The target is a bacterial protein containing a DUF5659 domain, and the binder is an antibody Fv. Nothing here has been assayed: every structure and every effect on binding is a model's prediction.

Target sequence: MNSSDNVQRNYETTDLTLASFLRCRDLQIADIKRQNGRTVFVFGDSPQLRQAVIDYANDAEVCVRSFCATMRDLKAITR

Starting heavy (VH) and light (VL) chains: VH: QVQLQQSGPELVRPGASVKISCKASGYTFTTKLMNWVKQRPGQGLEWIGWILPLDGYIKYNEKFKGKATLTVDKSSSTAFMQLSSLTSEDSAVYFCATSRYRALSYWGQGTTVTVSS VL: DIVMTQAAFSNPVTLGTSASISCRSSKSLNSSNGYTNLYWYLQRPGQSPQLLIYRVSNRFSGVPDRFSGSGSGTDFALRISRVEAEDVGVYYCGQVLDNIFTFGTGTKLELK

Modelled complex:
């Protein structure tokens, strides 16, 4: 049974590059967890997230300095 | 060199199913869309759908929902399309194509499917 | 649903002269993001299609500069200067909107 407007599924990835791109698109990390020895980045699944993943697969552009800074920050969190 | 190598021709009976493959090399398979396109003899091109191997997300042309099923095997860098409940209208050449610039940039050689009784 | 329309045949051309192939969409392909995702493909006899032009006017890698694209909104054209024998085939325009691809009906280029 689904409620009409509050069920939010998660999108999970271990891909640091993808996670950094999603952050540059202002998609927020909902959680960071450890699974099978790897860091898993958790985002709320949304139409905006789905389109951002598709854009990533279509060679989308991103501000390089922002991307590099974001990736350094995420990598530091993964330890 | 991006290369898309498709499986060989198929001769099948009406009502059966067929699964054709497209093996990719020369690029990062998981992060590019894999598209499928139909061309009946003497006819134009018809987009069937795409799959993103990274997470398995699929977009279908509505006309092909229920007819085509797209899957991938990431470990072998291979995409698959299954066509079900075959009729003579499904006799065609089927292409796989990967995208760049949102265009269908690199194409397989085509797989001929012939549906005959 | 977007319909892409092309004439089935170009006027036959003499080697070394110019050809022009038109494509019309049922709906404007202009986008608020500044990109117009209109493409041109060539299918030579017995071969797979190949990408020639992306985003209206950009030549894909390896495509000779005698191919050029133009247009906006609903009307687009591919020009081929100095037509060569290898240019014979069917030319398809294509578009993508909302991650859905649509092809034109195809225009056959013929030599006189």
């Amino acid at each position: 049974m689904n409620s009409s407007d509050n069920v939010q599924r998660n999108y999970e990835t271990t891909d640091l590059t993808l996670a950094s791109f999603l952050r540059c698109r202002d998609l927020q990390i909902a959680d960071i967890k450890r699974q099978n020895g790897r860091t898993v980045f958790v985002f709320g699944d949304s139409p905006q997230l789905r389109q951002a993943v598709i854009d990533y697969a279509n060679d989308a552009e991103v501000c390089v300095r922002s991307f590099c800074a974001t990736m350094r920050d995420l990598k530091a969190i993964t330890r | 060199q991006v290369q898309l190598q498709q499986s060989g021709p198929e001769l099948v009976r009406p009502g059966a199913s067929v699964k054709i493959s497209c093996k990719a090399s020369g690029y990062t398979f998981t992060t590019k869309l894999m598209n499928w396109v139909k061309q009946r003899p003497g006819q134009g091109l018809e987009w069937i759908g795409w799959i993103l191997p990274l997470d398995g997300y699929i977009k279908y042309n509505e006309k092909f929902k229920g007819k085509a099923t797209l899957t991938v095997d990431k470990s072998s860098s291979t995409a698959f399309m299954q066509l079900s409940s075959l009729t003579s209208e499904d006799s065609a050449v089927y292409f796989c194509a990967t995208s760049r610039y949102r265009a269908l940039s690199y194409w397989g050689q085509g797989t001929t499917v012939t549906v005959s009784s | 649903d977007i319909v892409m329309t092309q004439a089935a045949f170009s006027n036959p051309v003499t080697l070394g002269t110019s050809a022009s192939i038109s494509c019309r969409s049922s709906k404007s392909l202009n986008s608020s993001n500044g990109y117009t995702n209109l493409y041109w493909y060539l299918q030579r006899p017995g071969q797979s299609p190949q990408l020639l032009i992306y985003r209206v006017s950009n030549r894909f890698s390896g495509v000779p500069d005698r191919f050029s694209g133009s247009g906006s909104g609903t009307d687009f054209a591919l020009r081929i200067s100095r037509v060569e024998a290898e240019d014979v085939g069917v030319y398809y325009c294509g578009q993508v909107l909302d991650n859905i691809f649509t092809f034109g009906t195809g225009t056959k280029l013929e030599l006189k």

The site centers on a target helix bearing Arg50, Gln51, Val53, Ile54, Asp55, Ala57 and Asn58, flanked by Tyr11 on a strand and Asp59 and Glu61 in a loop. Antibody residues are marked heavy or light and numbered sequentially along each chain. Each round is compared with the parent sequence, the best design up to that point.

## Round 1: heavy 57, 99 and 101

True or false: heavy Y57R + S99A + Y101L strengthens binding.

Result: False; predicted binding is far weaker. In the parent, heavy Tyr57 rests against target Arg50, and heavy Ser99 hydrogen-bonds to target Asn58. The variant has no reliable pose, but like charges meeting at Arg50 and the missing hydroxyl could both hurt.

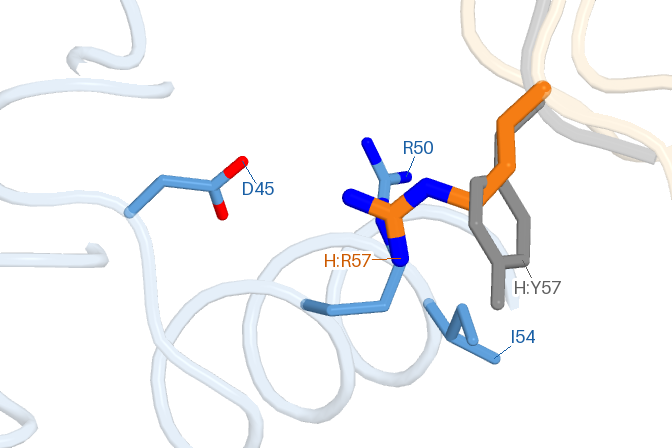
Heavy Y57R laid onto the parent's pose near target Asp45, Arg50 and Ile54, with the old side chain gray, the new one orange and target residues blue. Throughout, dashed lines are the polar contacts of just the one model drawn; a bond that most other predictions lack is treated as absent in the text.

## Round 2: heavy 57

Would heavy Y57W loosen the antibody's grip?

Result: Yes, the modelled grip loosens. The larger ring reaches beyond target Arg50 to Val53 and Ile54. However, heavy Asp55 loses its salt bridge to Arg50, and light Asn99 its hydrogen bond to target Gln51, which may outweigh the added packing.

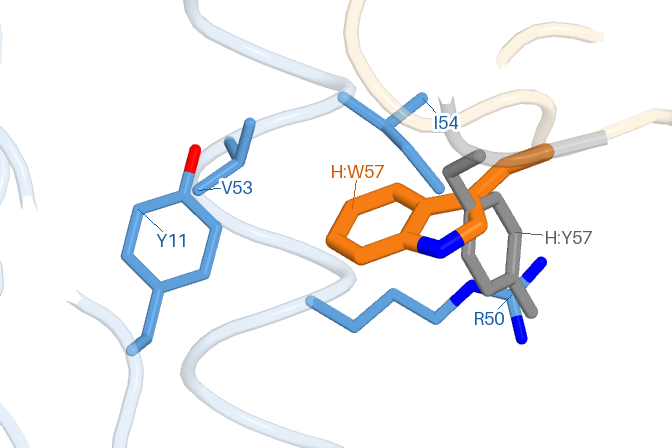
Heavy Y57W with target Tyr11, Arg50, Val53 and Ile54.

## Round 3: heavy 54, 57 and 100

Is the interaction likely to be reinforced by heavy L54T + Y57Q + R100L?

Result: No, it is predicted to be badly undermined. Heavy Leu54 and Arg100 only graze the target, so removing the ring that lies against target Arg50 is a plausible cause. With three swaps and no dependable pose, that remains a guess.

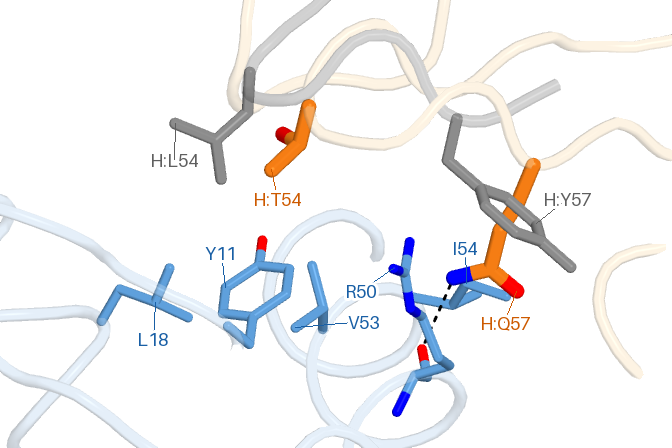
Heavy Y57Q and L54T with target Tyr11, Leu18, Arg50, Val53 and Ile54.

## Round 4: heavy 32 and light 35

Should heavy K32L + light Y35M go into affinity maturation?

Result: No; the pair is expected to weaken binding. Leucine cannot replace heavy Lys32's salt bridge to target Asp59, and methionine removes a ring at the edge of target Glu61. The variant's pose is too uncertain to say more.

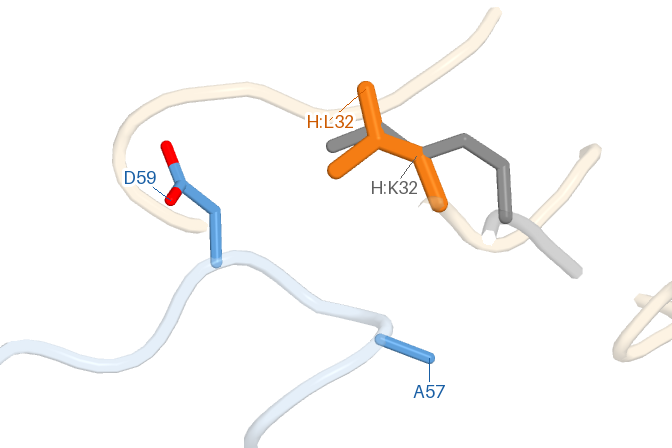
Heavy K32L with target Ala57 and Asp59.

## Round 5: heavy 52

Would heavy L52K bind any differently from the parent sequence?

Result: Yes, far more weakly in the prediction. Heavy Leu52, in CDR-H2, sits against target Ala57. No convincing pose emerges for lysine, whose charge probably suits this nonpolar patch poorly.

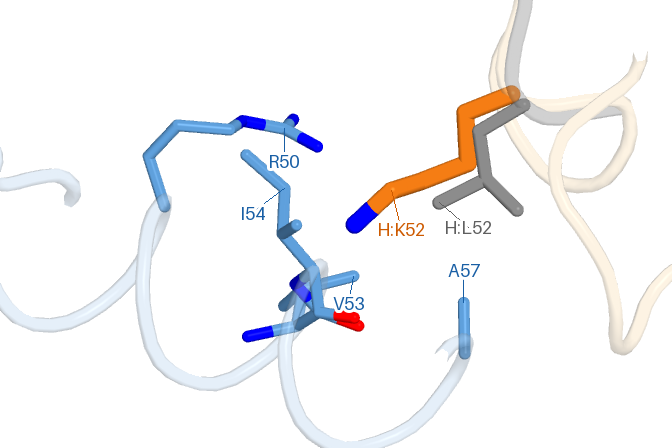
Heavy L52K laid onto the parent's pose near target Arg50, Val53, Ile54 and Ala57.

## Round 6: heavy 55, 57 and 101

Does heavy D55H + Y57W + Y101H make a stronger or weaker binder?

Result: Stronger, by prediction, and this becomes the parent sequence. Heavy His55 keeps the hydrogen bond and packing with target Tyr11 but gives up the Arg50 salt bridge. Heavy Trp57 covers target Arg50, Val53 and Ile54, and heavy His101 makes a backbone hydrogen bond to target Asp59. Heavy Lys32 and Arg102 also lose salt bridges. Since Y57W alone fares worse, its value seems to depend on one or both histidines.

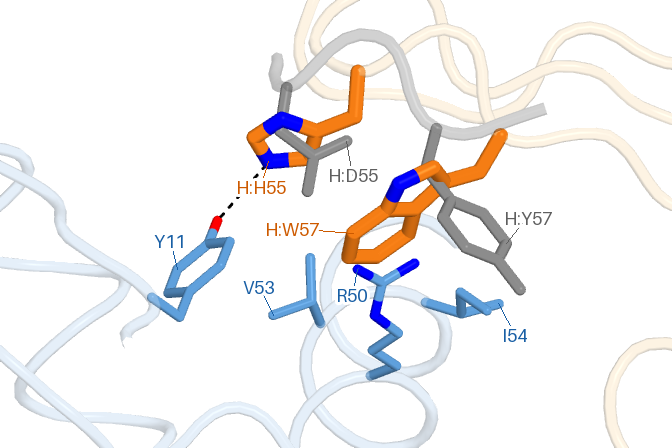
Heavy Y57W and D55H with target Tyr11, Arg50, Val53 and Ile54.

## Round 7: heavy 32 and 33, light 99

True or false: heavy K32W + heavy L33S + light N99Y strengthens binding.

Result: False; computed binding drops sharply. Heavy Trp32 gains contact with target Asp59, but heavy Ser33 gives up leucine's packing on target Ile54, Ala57 and Asn58. Although Ser33 hydrogen-bonds to Asn58, light 99, heavy Ser99 and heavy Arg102 all stop doing so. Disrupting that network may be the main cost.

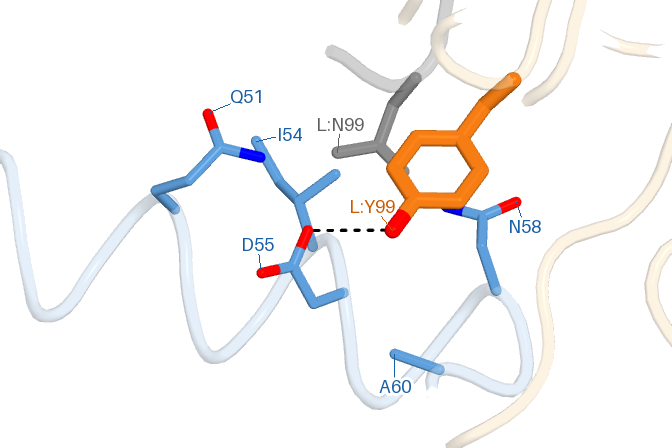
Light N99Y with target Gln51, Ile54, Asp55, Asn58 and Ala60.

## Round 8: heavy 99

Would the heavy S99L variant lose grip on the target?

Result: Yes, its predicted grip slackens. Leucine touches target Asn58 but cannot hydrogen-bond to it as serine does, and heavy Arg102 loses its bond to that residue's backbone. The target's amide appears to prefer a small polar partner here.

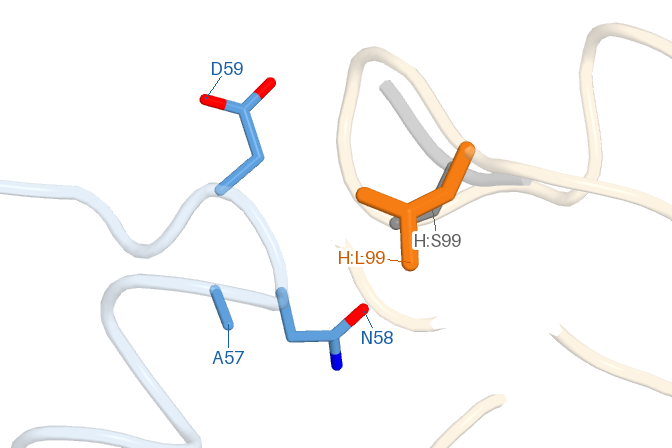
Heavy S99L with target Ala57, Asn58 and Asp59.

## Round 9: heavy 102

Is heavy R102Y likely to reinforce the interaction?

Result: Yes, the model has it reinforced, and the swap joins the parent sequence. The arginine, in CDR-H3, bonds to target Asn58's backbone and leans on Asp59 and Ala60. Tyrosine instead lies against target Asp55 and Asn58 and hydrogen-bonds to both, while heavy Lys32 regains its salt bridge to Asp59. A ring with a polar tip seems to fit this face of the helix, even though heavy Leu33 and Leu52 lose some packing.

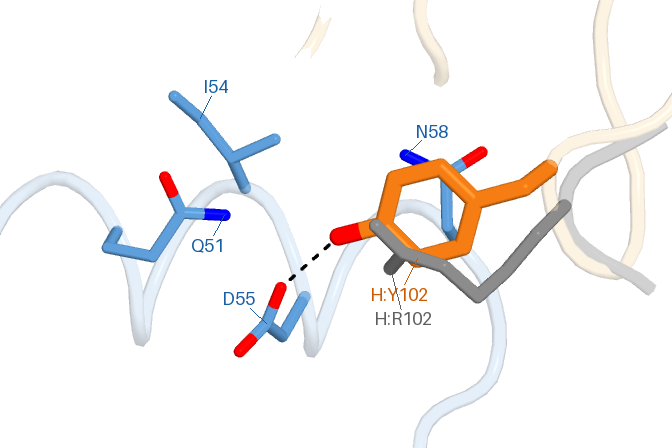
Heavy R102Y, the old binder laid onto the new pose, with target Gln51, Ile54, Asp55 and Asn58.

## Round 10: heavy 99 and 102, light 35

Do heavy S99G + heavy Y102D + light Y35F belong in affinity maturation?

Result: No; predicted binding falls steeply. Glycine drops the hydrogen bond to target Asn58, and phenylalanine drops light Tyr35's bond to target Glu61. Heavy Asp102 still bonds to Asn58 but loses the ring's packing and brings negative charge near target Asp55. All three could contribute.

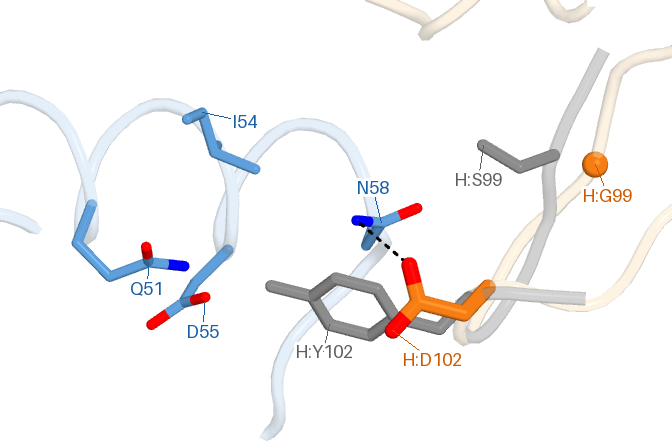
Heavy Y102D and S99G with target Gln51, Ile54, Asp55 and Asn58.

## Round 11: heavy 99 and light 35

Would heavy S99Y + light Y35V change how well the antibody binds?

Result: Yes, it is expected to bind much more weakly. Heavy Tyr99 presses on target Asn58 without serine's hydrogen bond, and light Val35 no longer holds target Glu61. Heavy Lys32 and His101 also lose bonds to the target backbone, perhaps because the bulky ring crowds them.

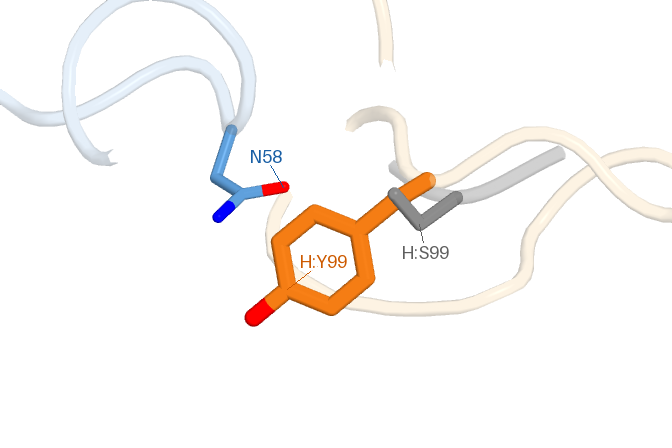
Heavy S99Y with target Asn58.

## Round 12: heavy 55 and 102, light 55

Is heavy H55L + heavy Y102S + light R55K a stronger or weaker binder?

Result: Far weaker, as modelled, with no trustworthy pose. Leucine cannot hydrogen-bond to target Tyr11, and serine lacks the ring that covers target Asp55 and Asn58. Lysine keeps the charge that light Arg55 offers target Glu61, so it looks the mildest swap, though none is tested alone.

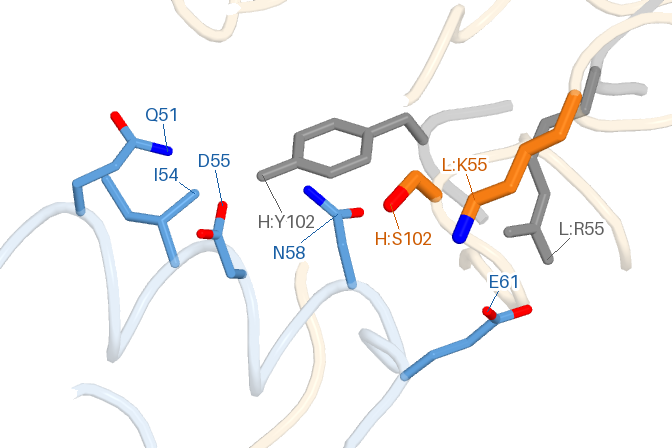
Heavy Y102S and light R55K with target Gln51, Ile54, Asp55, Asn58 and Glu61.

## Round 13: heavy 52 and 105

True or false: heavy L52F + S105A strengthens binding.

Result: True; predicted binding improves, and both swaps enter the parent sequence. Heavy Leu52 only brushes target Val53 and Ala57 by now, whereas phenylalanine packs against both. Heavy 105 has no lasting target contact either way, so better filling of the nonpolar patch is the likelier explanation, though an indirect role for alanine is possible.

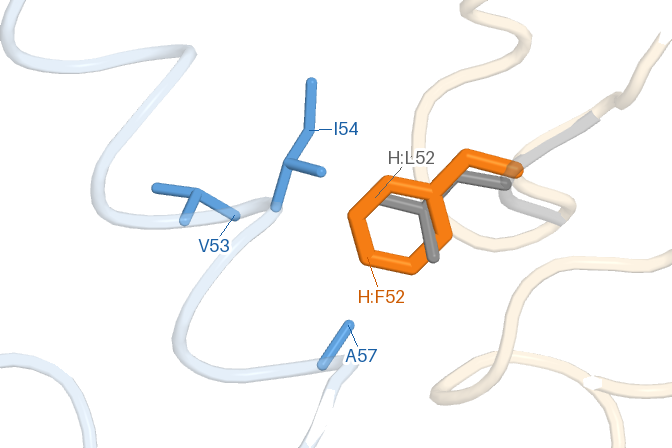
Heavy L52F with target Val53, Ile54 and Ala57.

## Round 14: heavy 50 and 55

Would heavy W50M + H55Y cost the antibody some grip?

Result: Yes, the computed grip loosens. Heavy Tyr55 keeps histidine's contacts with target Tyr11 and adds Val53, but methionine loses heavy Trp50's packing on target Ile54. Heavy Phe52 picks up Ile54, apparently without making up for the tryptophan.

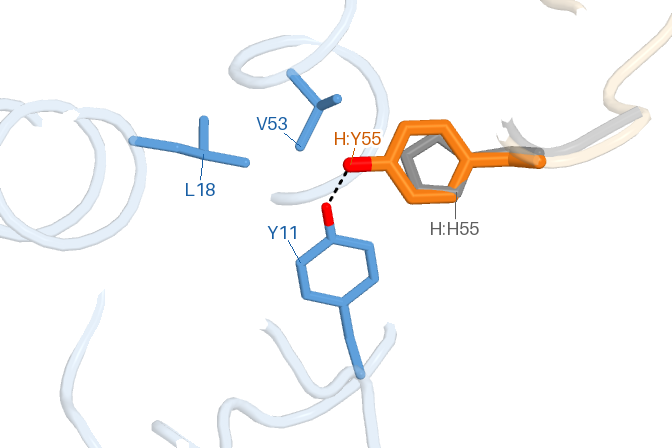
Heavy H55Y with target Tyr11, Leu18 and Val53.

## Round 15: heavy 33

Is heavy L33S likely to reinforce the interaction?

Result: No, the prediction has it undermined. Heavy Leu33 only skims target Ile54, Ala57 and Asn58, and serine makes no stable contact. Such small changes hardly explain the outcome; leucine may also support neighboring antibody side chains.

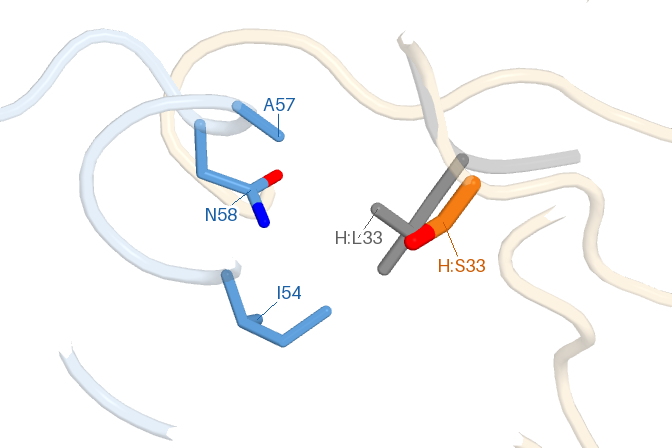
Heavy L33S with target Ile54, Ala57 and Asn58.

## Round 16: heavy 100, light 33 and 35

Should heavy R100Q + light N33F + light Y35F be taken into affinity maturation?

Result: No; they are predicted to weaken binding. Heavy Gln100 and light Phe33 make only glancing contacts, and light Phe35 lacks the hydroxyl that bonds to target Glu61. That lost bond may matter, as may removing a positive charge near target Asp59.

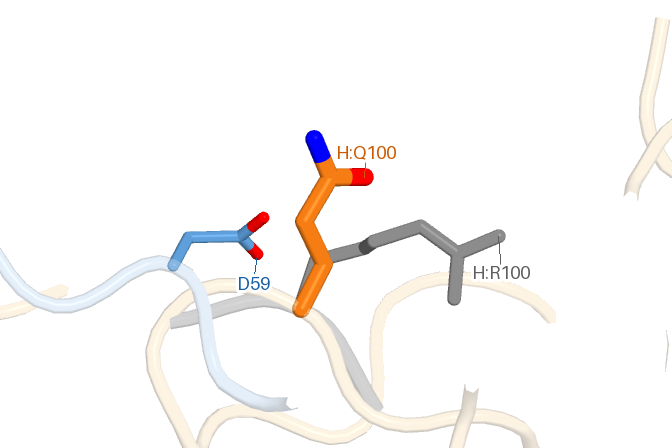
Heavy R100Q with target Asp59.

## What this target wants

The best design comes from round 13 and carries heavy L52F + D55H + Y57W + Y101H + R102Y + S105A. It is predicted to bind far better than the start, with moderate confidence in its interface.

Final sequence: VH: QVQLQQSGPELVRPGASVKISCKASGYTFTTKLMNWVKQRPGQGLEWIGWIFPLHGWIKYNEKFKGKATLTVDKSSSTAFMQLSSLTSEDSAVYFCATSRHYALAYWGQGTTVTVSS VL: DIVMTQAAFSNPVTLGTSASISCRSSKSLNSSNGYTNLYWYLQRPGQSPQLLIYRVSNRFSGVPDRFSGSGSGTDFALRISRVEAEDVGVYYCGQVLDNIFTFGTGTKLELK

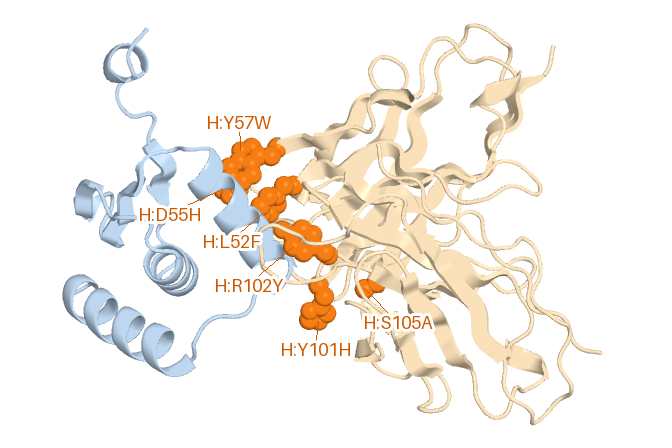
The final complex, with the target pale blue, the binder pale orange and side chains that differ from the start as orange spheres.

The predictions favor aromatic cover for target Val53, Ile54 and Ala57, supplied by heavy Trp50, Phe52 and Trp57, with heavy Leu33 kept alongside. Trp57 is favored only in company with heavy His55, which bonds to target Tyr11, and heavy His101, which meets target Asn58 and Asp59.

The polar side of the helix favors hydrogen-bonding partners: a small serine at heavy 99 for target Asn58, tyrosine at heavy 102 for Gln51, Asp55 and Asn58, and light Asn99 for Gln51. In the acidic loop, target Asp59 pairs with heavy Lys32, and Glu61 with light Arg55 and the hydroxyl of light Tyr35.

The predictions argue against lysine at heavy 52, serine at heavy 33 and leucine at heavy 99. Evidence from combined swaps also cautions against other replacements for heavy Ser99, and against removing the rings at heavy 50, 57 and 102 or the hydroxyl at light 35.